The starting design was a 73-residue minibinder that lay with its third strand paired, backbone to backbone, along a strand of alpha-galactosidase from Lasiodiplodia. All structures and binding effects here were computed, and only experiments could confirm them.

The target sequence: MVAKQAVLAGLIALCRHAAAVVRTSTPQLGWNSYNYYSCFPNETIIKENAQGLVDLGLAEKGYDIVTTDCGWPSTNRTADGRITWNSTLFPSGFPALGEYIHDLGLQFGLYSGAGRWQCNTDPEHIFLVASLGYETEDAQSFAEWGGDALKYDNCWANETEDTHPLLNSISPS

The starting binder: MMRLPGYRLVSARPVRSDDPDDPDNPAVLAIFRNDDGRTMRIRLNPHPDDRDVESIETVLFPDGSADIRLVYR

A model of the two together, with the target as the first chain:
Amino acid sequence: MVAKQAVLAGLIALCRHAAAVVRTSTPQLGWNSYNYYSCFPNETIIKENAQGLVDLGLAEKGYDIVTTDCGWPSTNRTADGRITWNSTLFPSGFPALGEYIHDLGLQFGLYSGAGRWQCNTDPEHIFLVASLGYETEDAQSFAEWGGDALKYDNCWANETEDTHPLLNSISPS
Amino acid sequence: MMRLPGYRLVSARPVRSDDPDDPDNPAVLAIFRNDDGRTMRIRLNPHPDDRDVESIETVLFPDGSADIRLVYR
């Protein structure tokens, strides 16, 4: 390929495919911390519910993805820009958590977003980082931690369209 | 948008949302695979304002990575 990605991408992207509204159902069967714990997961919650999928026979029926949703990261990235887990909430760290989940025969699901911050309205978590500007680095970290699936939200991805409602009057950008 | 070094995009397709925060607006399921056969399945959720998704735009790069986004009416 001599032409850079933008040229090739432009030729391909101009052919929009109106996807049929009838699409495949249900590829993501499992447990997600958001549905009961909102943006307040911790390591104990994830491990107990992972074990629960096994104990209740749900994993063998295909309910085998355990996803840690919003609330998981440290408030700040490392000095070199890496997203990390909140070590108070996840004292063993995500690589070890991923191994624990894999040892149960389950898949390790992770969460981030295309914007500046995670999707949530809880004042305690409203400014937890998502992946805008760090998309490749974060995806690489998720893969290195043993991630098998990623839920990728779209809050704060476009400041003209995706700005969180609580921040419109502040506009930190 | 999402670049995953060493992984190639295998498929990207609309899927129904089972996410309680994302009712009937479709998401995109993108599947990437590396040379070792390991996959990363990425679910791209639409904007939370329940705008209607019109199409999926995919920009493919020579290294096999892709930017994928939802286009709204």
């Amino acid at each position: 390929m001599v032409a850079k990605q933008a040229v090739l991408a432009g030729l391909i992207a101009l052919c929009r495919h109106a996807a049929a509204v009838v699409r495949t159902s249900t590829p993501q069967l499992g447990w997600n911390s958001y549905n009961y714990y909102s943006c307040f997961p911790n390591e104990t919650i994830i491990k107990e519910n992972a074990q629960g999928l096994v104990d209740l026979g749900l994993a063998e029926k295909g309910y085998d993805i355990v996803t840690t949703d919003c609330g998981w990261p440290s408030t700040n990235r490392t000095a070199d820009g890496r997203i990390t887990w909140n070590s108070t909430l996840f004292p063993s760290g995500f690589p070890a958590l991923g191994e624990y989940i894999h040892d149960l025969g389950l898949q390790f699901g992770l969460y981030s977003g295309a914007g500046r911050w995670q999707c949530n309205t809880d004042p305690e978590h409203i400014f937890l980082v998502a992946s805008l500007g760090y998309e490749t680095e974060d995806a690489q970290s998720f893969a290195e931690w043993g991630g098998d699936a990623l839920k990728y939200d779209n809050c704060w991805a476009n400041e003209t369209e995706d700005t969180h409602p609580l921040l419109n009057s502040i506009s930190p950008s | 948008m999402m670049r995953l070094p060493g992984y190639r995009l295998v498929s990207a397709r609309p899927v129904r949302s089972d996410d309680p925060d994302d009712p009937d607006n479709p998401a995109v399921l993108a599947i990437f695979r590396n040379d070792d056969g390991r996959t990363m399945r990425i679910r791209l959720n639409p904007h939370p304002d329940d705008r209607d998704v019109e199409s999926i735009e995919t920009v493919l790069f020579p290294d096999g990575s892709a930017d994928i986004r939802l286009v709204y009416r």

Binder residues Arg41, Arg43 and Asn45 made that pairing with the target's Asp148, Leu150 and Tyr152. Alongside, the binder's N-terminal loop rested on a target helix, around Thr136, Ala139 and Ala143. A script chose substitutions, and each mutant was compared with the incumbent, the best design so far.

The first mutant combined Met40→Phe, Arg41→Thr, His47→Pro and Pro48→Tyr. Met40 had covered the target's Phe142, Ala143 and Gly147 to Ala149, Arg41 had paired through its backbone, His47 had grazed Asn154 and Glu161, and Pro48 had touched Cys155. In the model, these substitutions appeared to improve binding, and they were kept. The pose shifted: Phe40 reached Leu150, Thr41 met Gln28 and Ala149, Pro47 sat against Asn154, and Tyr48 spread over Cys119, Asp153 and Cys155, hydrogen-bonding to Asp153. The aromatic rings may have buried more surface, though no single change could be credited.

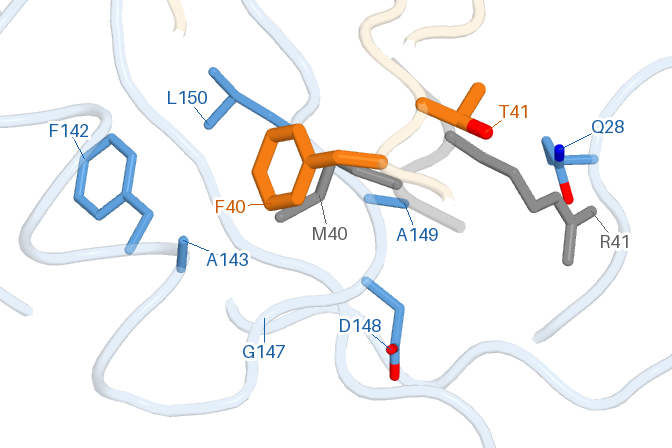
Met40→Phe and Arg41→Thr near target Gln28, Phe142 and Leu150, with old side chains gray, new ones orange and target residues blue. Here and below, any dashes link polar atoms that lie close in one sampled model; some don't hold up in repeat predictions, and the text doesn't count them.

Next came Asp22→Arg and Asn45→Gln, both in loops. Asp22 had no steady partner, while Asn45 hydrogen-bonded to the target's Tyr152 and Asp153. Set against the incumbent, this mutant was a stronger predicted binder and replaced it. In a shifted pose, Gln45 kept the backbone bond to Tyr152 and lay along Lys151, Tyr152 and Asp153, perhaps helped by its extra length. Arg22 made no lasting contact in this structure.

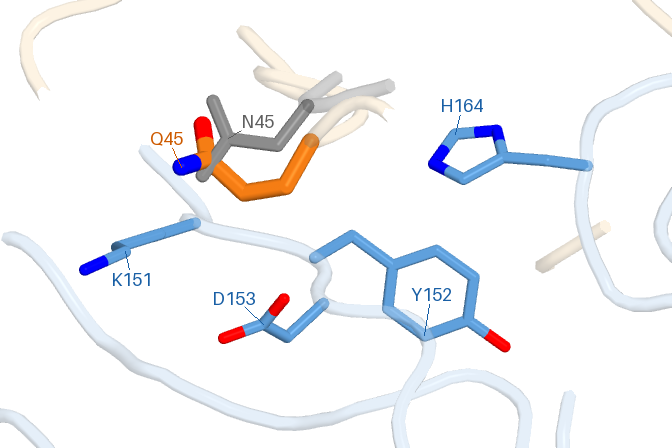
Asn45→Gln beside target Lys151, Tyr152 and Asp153.

Arg38→Phe and Gln45→Val altered that same glutamine and an arginine that hydrogen-bonded to the target backbone at Ala143 and Gly147. When they went in, predicted affinity fell sharply, and the incumbent stayed. The mutant could not be placed reliably on the target. Phenylalanine cannot donate arginine's hydrogen bonds and valine lacks glutamine's reach, so either end of the pairing could have suffered.

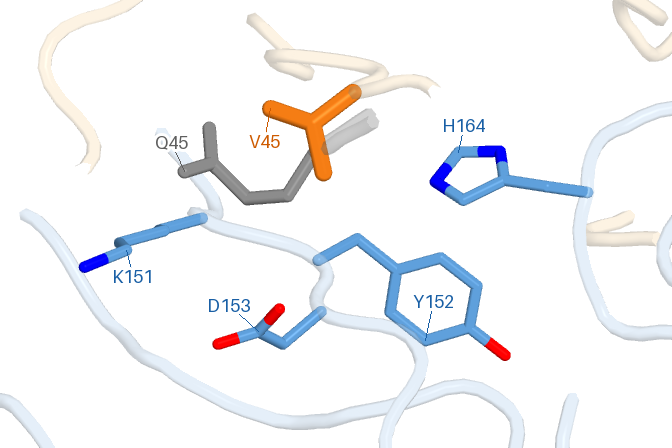
Gln45→Val, laid onto the earlier pose, near target Lys151, Tyr152 and Asp153.

Arg43→Glu and Leu44→Ile fell within the paired strand, where Arg43 made backbone bonds to the target's Leu150 and Tyr152, and Leu44 leaned on Tyr152. With them, the incumbent was outperformed in predicted binding and gave way. Both positions kept their contacts, but the pose moved, bringing binder Arg13 to Ser25, Pro14 to Val22, and Asp18 into a salt bridge with Lys151. Isoleucine's preference for strands may have helped, as might removing a positive charge near Lys151.

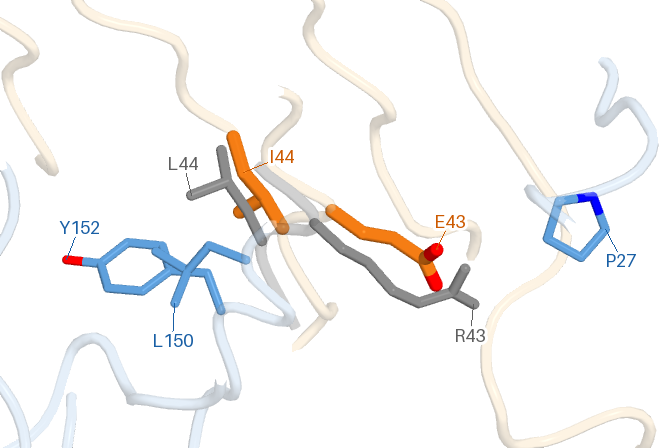
Arg43→Glu and Leu44→Ile near target Pro27, Leu150 and Tyr152, with the old binder laid onto the new pose.

Now consider Phe40→Leu with Glu43→Leu. Phe40 covered the target's Phe142 and Gly147 to Leu150, while Glu43 paired through its backbone. Together they impaired modelled binding and were dropped. Leu43 still paired, but Leu40 touched only Asp148 and Ala149, and the shifted binder lost its contacts with Gln28. That rearrangement may have mattered more than the missing ring itself.

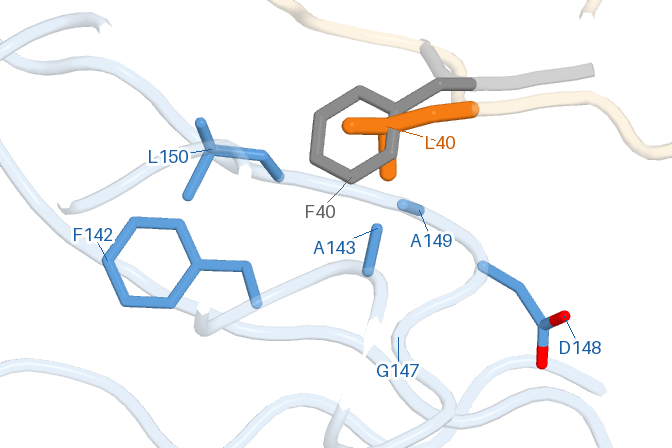
Phe40→Leu near target Phe142 and Gly147 to Leu150.

Arg3→Ile and Asp49→Lys changed a residue resting on the target's Thr136 and one with no steady contact. In the model they left the binder worse at binding, so neither was kept. Ile3 moved to Leu166 and Ser169, and Lys49 found no partner. Binder Met1 lost Tyr152 and Met2 lost Glu135 and Asp138, suggesting that the N-terminus had been drawn out of its seat.

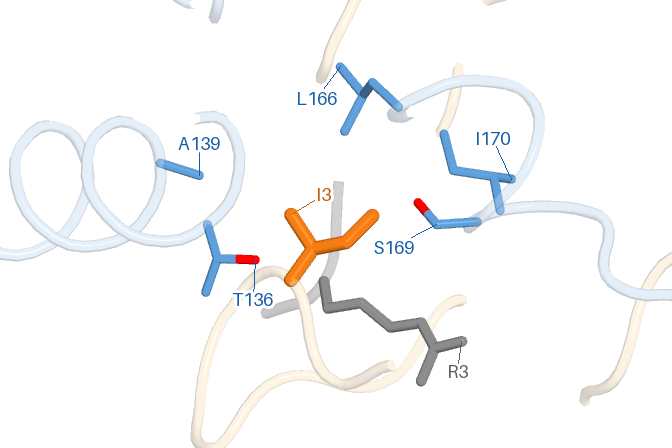
Arg3→Ile with target Thr136, Ala139, Leu166 and Ser169.

Leu70→Pro came alone, at a position in the binder's fifth strand with no steady hold on the target. This mutant was a stronger predicted binder than the incumbent and took over. Pro70 made no contact either. Elsewhere, binder Met2 gained a backbone bond to Tyr152, Asp19 replaced Asp18 as Lys151's partner while nearing the like-charged Asp153, and Tyr48 let go of Asp153. The effect was presumably indirect, and the contacts did not explain it.

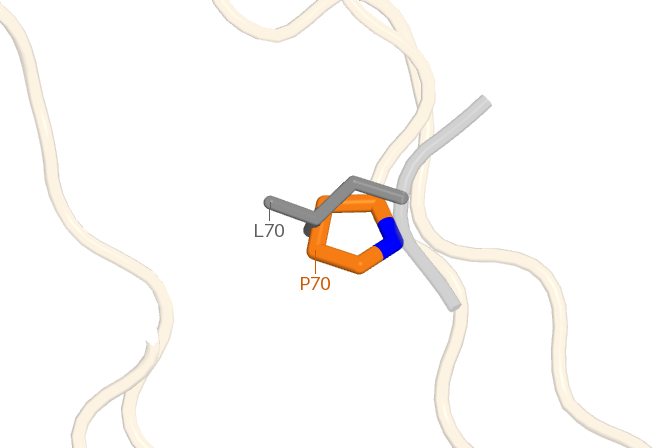
Leu70→Pro, with no target residue close enough to draw.

Then came Met2→Ile and Asn25→Asp. Met2 nestled among the target's Glu135, Ala139, Leu150 and Tyr152, whereas Asn25 had no regular partner. Once both were introduced, computed affinity fell, and the pair was discarded. Ile2 touched only Tyr152, Asp25 stayed unengaged, and a salt bridge from binder Arg22 to Asp153 disappeared. The added negative charge may have disturbed that loop, but the two substitutions were not separated here.

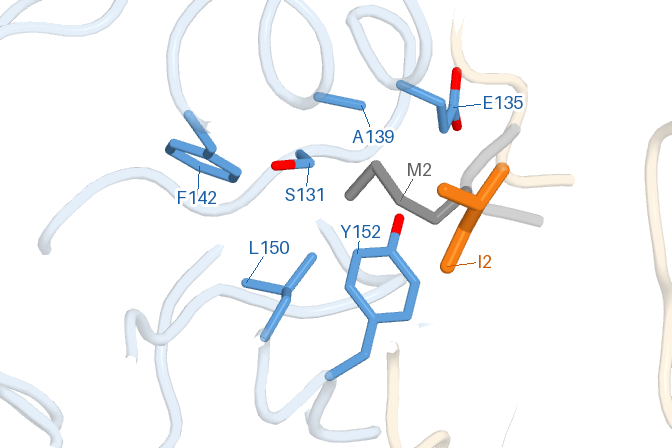
Met2→Ile among target Glu135, Ala139, Leu150 and Tyr152.

Arg22→Ala and Phe61→Ala trimmed the arginine bridging to the target's Asp153 and a fourth-strand residue outside the interface. Against this mutant, the incumbent remained the better predicted binder and stayed. Neither alanine engaged the target, and the binder's backbone bonds from Met2 to Tyr152 and Gln45 to Asn154 went too. Losing the salt bridge was a plausible cost, although Phe61 may also have supported the fold.

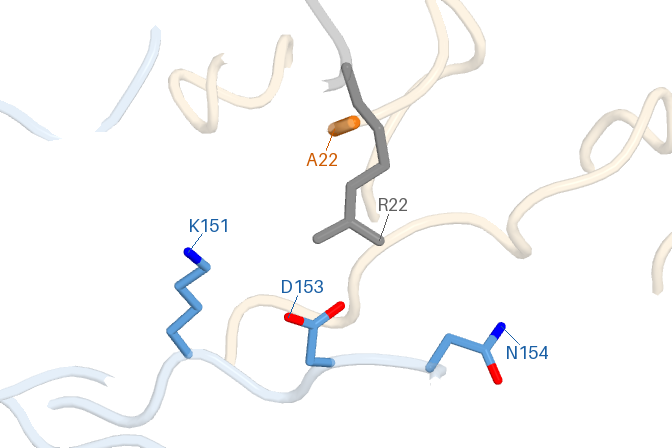
Arg22→Ala near target Lys151, Asp153 and Asn154.

Take Arg13→Lys with Glu43→Ala. Arg13 hydrogen-bonded to the target's Ser25, and Glu43 paired with Leu150 and Tyr152. These substitutions left modelled binding about where it was and were not adopted. Lys13 lost its bond, while Ala43 paired just as glutamate had. Position 43 seemed to contribute mainly through its backbone.

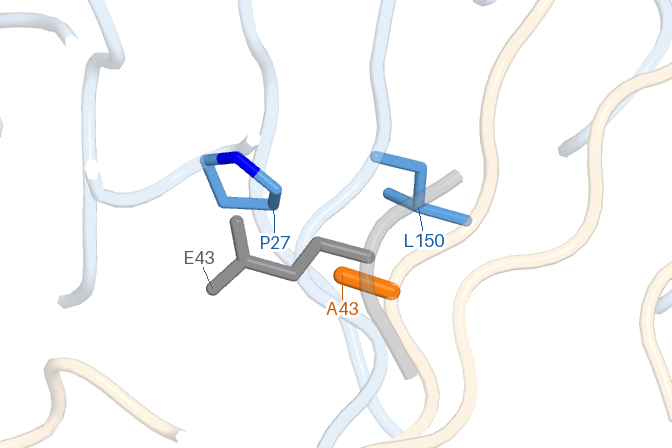
Glu43→Ala near target Pro27 and Leu150.

Thr39→Ile changed a third-strand residue that only brushed the target's Asp148. In the model it made the binder no better or worse, and threonine was retained. Isoleucine brushed Asp148 just as lightly, so its extra hydrophobic surface probably had little to bury against.

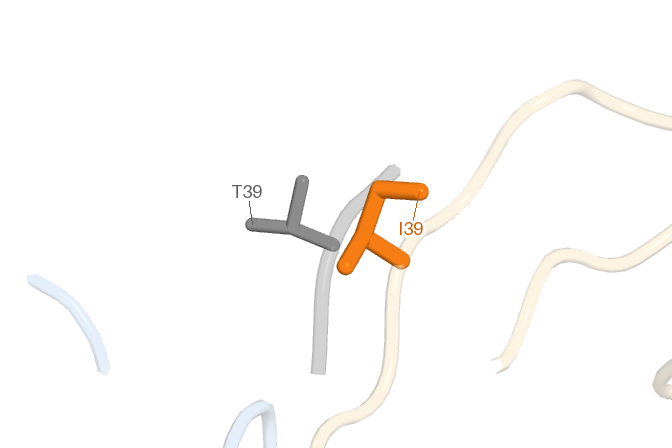
Thr39→Ile, with no target residue near enough to appear.

The next mutant carried Pro5→Asn, Leu29→Ser, Thr41→Tyr and Val59→Met. Pro5 rested on the target's Thr136 and Gln140, Leu29 and Thr41 both touched Gln28, the threonine with a hydrogen bond, and Val59 had no steady contact. Beside the incumbent, it was a far weaker predicted binder and was rejected. Asn5 only skimmed the helix, while Ser29 and Met59 went unengaged. Tyr41 kept the strand pairing but traded Gln28 for Ala149. Loosening both the helix and Gln28 contacts probably added up.

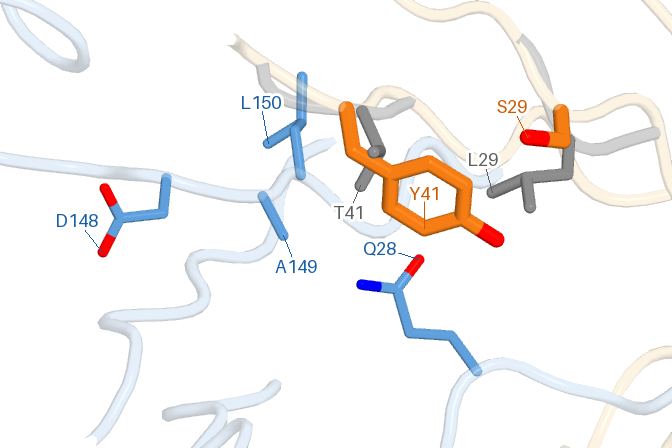
Thr41→Tyr and Leu29→Ser near target Gln28 and Asp148 to Leu150.

Pro20→Lys and Ile42→Lys replaced a proline lying on the target's Tyr34 and Asn35 and an isoleucine lying on Leu150 and Tyr152. With both lysines in, predicted affinity dropped steeply, and the incumbent stood. No trustworthy bound arrangement emerged. Burying a charge against Leu150 and Tyr152 would likely be costly, though losing the rigid proline could also have contributed.

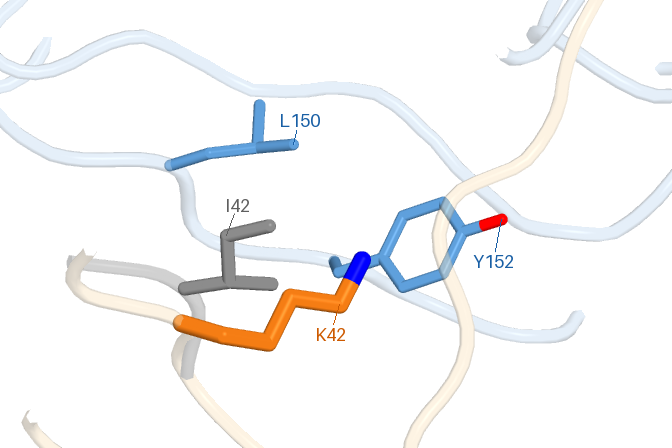
Ile42→Lys, laid onto the earlier pose, against target Leu150 and Tyr152.

Phe40→Ala and Glu57→Tyr removed the ring covering the target's Phe142 and Gly147 to Leu150, along with a glutamate touching His17. The mutant roughly matched the incumbent in computed binding and did not replace it. Ala40 barely reached Asp148, Tyr57 found no steady partner, and binder Leu4 and Arg38 lost contacts with the helix. The contacts did not explain this tolerance, but it cautioned against calling Phe40 essential.

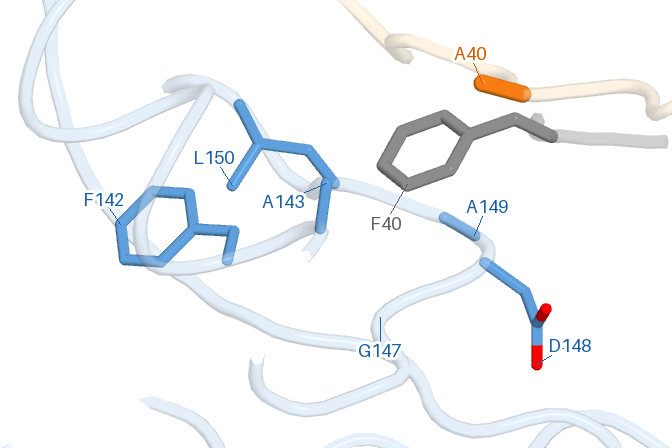
Phe40→Ala near target Phe142 and Gly147 to Leu150.

Turn now to Leu4→Phe and Asp19→Leu. Leu4 sat on the target's Ala139, and Asp19 formed the salt bridge with Lys151. This pair severely impaired predicted binding and was set aside. Phe4 still sat on Ala139, but Leu19 lost touch with the target, and its neighbors Pro20 and Asp21 came away from Tyr34. The salt bridge may have anchored that whole loop, although the bulkier Phe4 could not be cleared of blame.

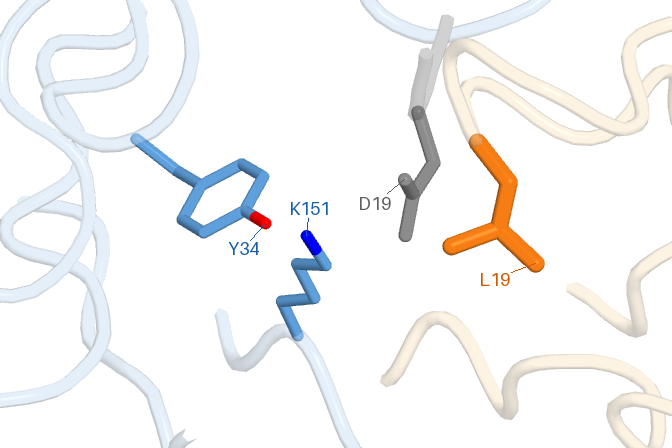
Asp19→Leu near target Tyr34 and Lys151.

Met2→Ile returned, this time with Val53→Ile. Met2 still lay among the target's Glu135, Ala139, Leu150 and Tyr152, and Val53, in the fourth strand, had no steady contact. In the model, this pair appeared to strengthen binding, and it was kept. Ile2 now preserved methionine's contacts, including the backbone bond to Tyr152. Ile53 stayed off the target, and binder Arg22 gained a hydrogen bond to Asn154. Since Ile2 had fared worse alongside Asp25, its companion substitution evidently mattered.

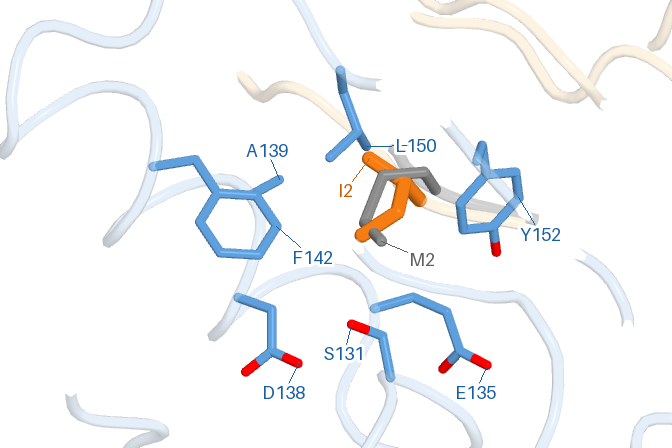
Met2→Ile among target Glu135, Asp138, Ala139, Leu150 and Tyr152.

That mutant was the best overall, with a confidently modelled interface and far better predicted binding than the start. It carried Met2→Ile, Asp22→Arg, Met40→Phe, Arg41→Thr, Arg43→Glu, Leu44→Ile, Asn45→Gln, His47→Pro, Pro48→Tyr, Val53→Ile and Leu70→Pro.

Its sequence: MIRLPGYRLVSARPVRSDDPDRPDNPAVLAIFRNDDGRTFTIEIQPPYDDRDIESIETVLFPDGSADIRPVYR

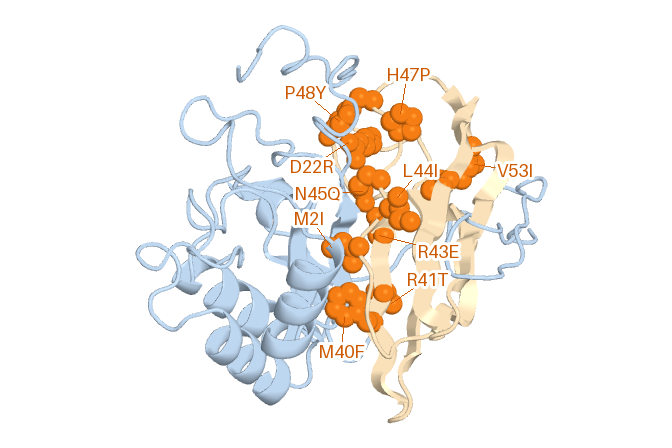
The final complex, target pale blue and binder pale orange, with side chains that differ from the start as orange spheres.

So what did this target want? The predictions favored a binder strand pairing through positions 41, 43 and 45 with target Asp148, Leu150 and Tyr152, and hydrophobic side chains at binder positions 2, 42 and 44 over the Leu150 and Tyr152 patch. Around that core, they favored Pro5 on the helix, Leu29 and a small polar Thr41 at target Gln28, Arg38 bonding to the Gly147 backbone, Gln45 along Lys151 to Asp153, and an aromatic Tyr48 by Cys119 and Cys155. They also favored complementary charges, binder Asp19 for Lys151 and Arg22 for Asp153, with the loop between them resting on Tyr34. Positions 39 and 43 tolerated some change, and Phe40 covered much surface without proving indispensable.

The predictions argued against putting charge into the hydrophobic patch, giving up those salt bridges, loosening the N-terminus, or replacing the polar residues at 38 and 45 with hydrophobic ones. Most substitutions came in groups, so these preferences were firmer for combinations than for any single residue.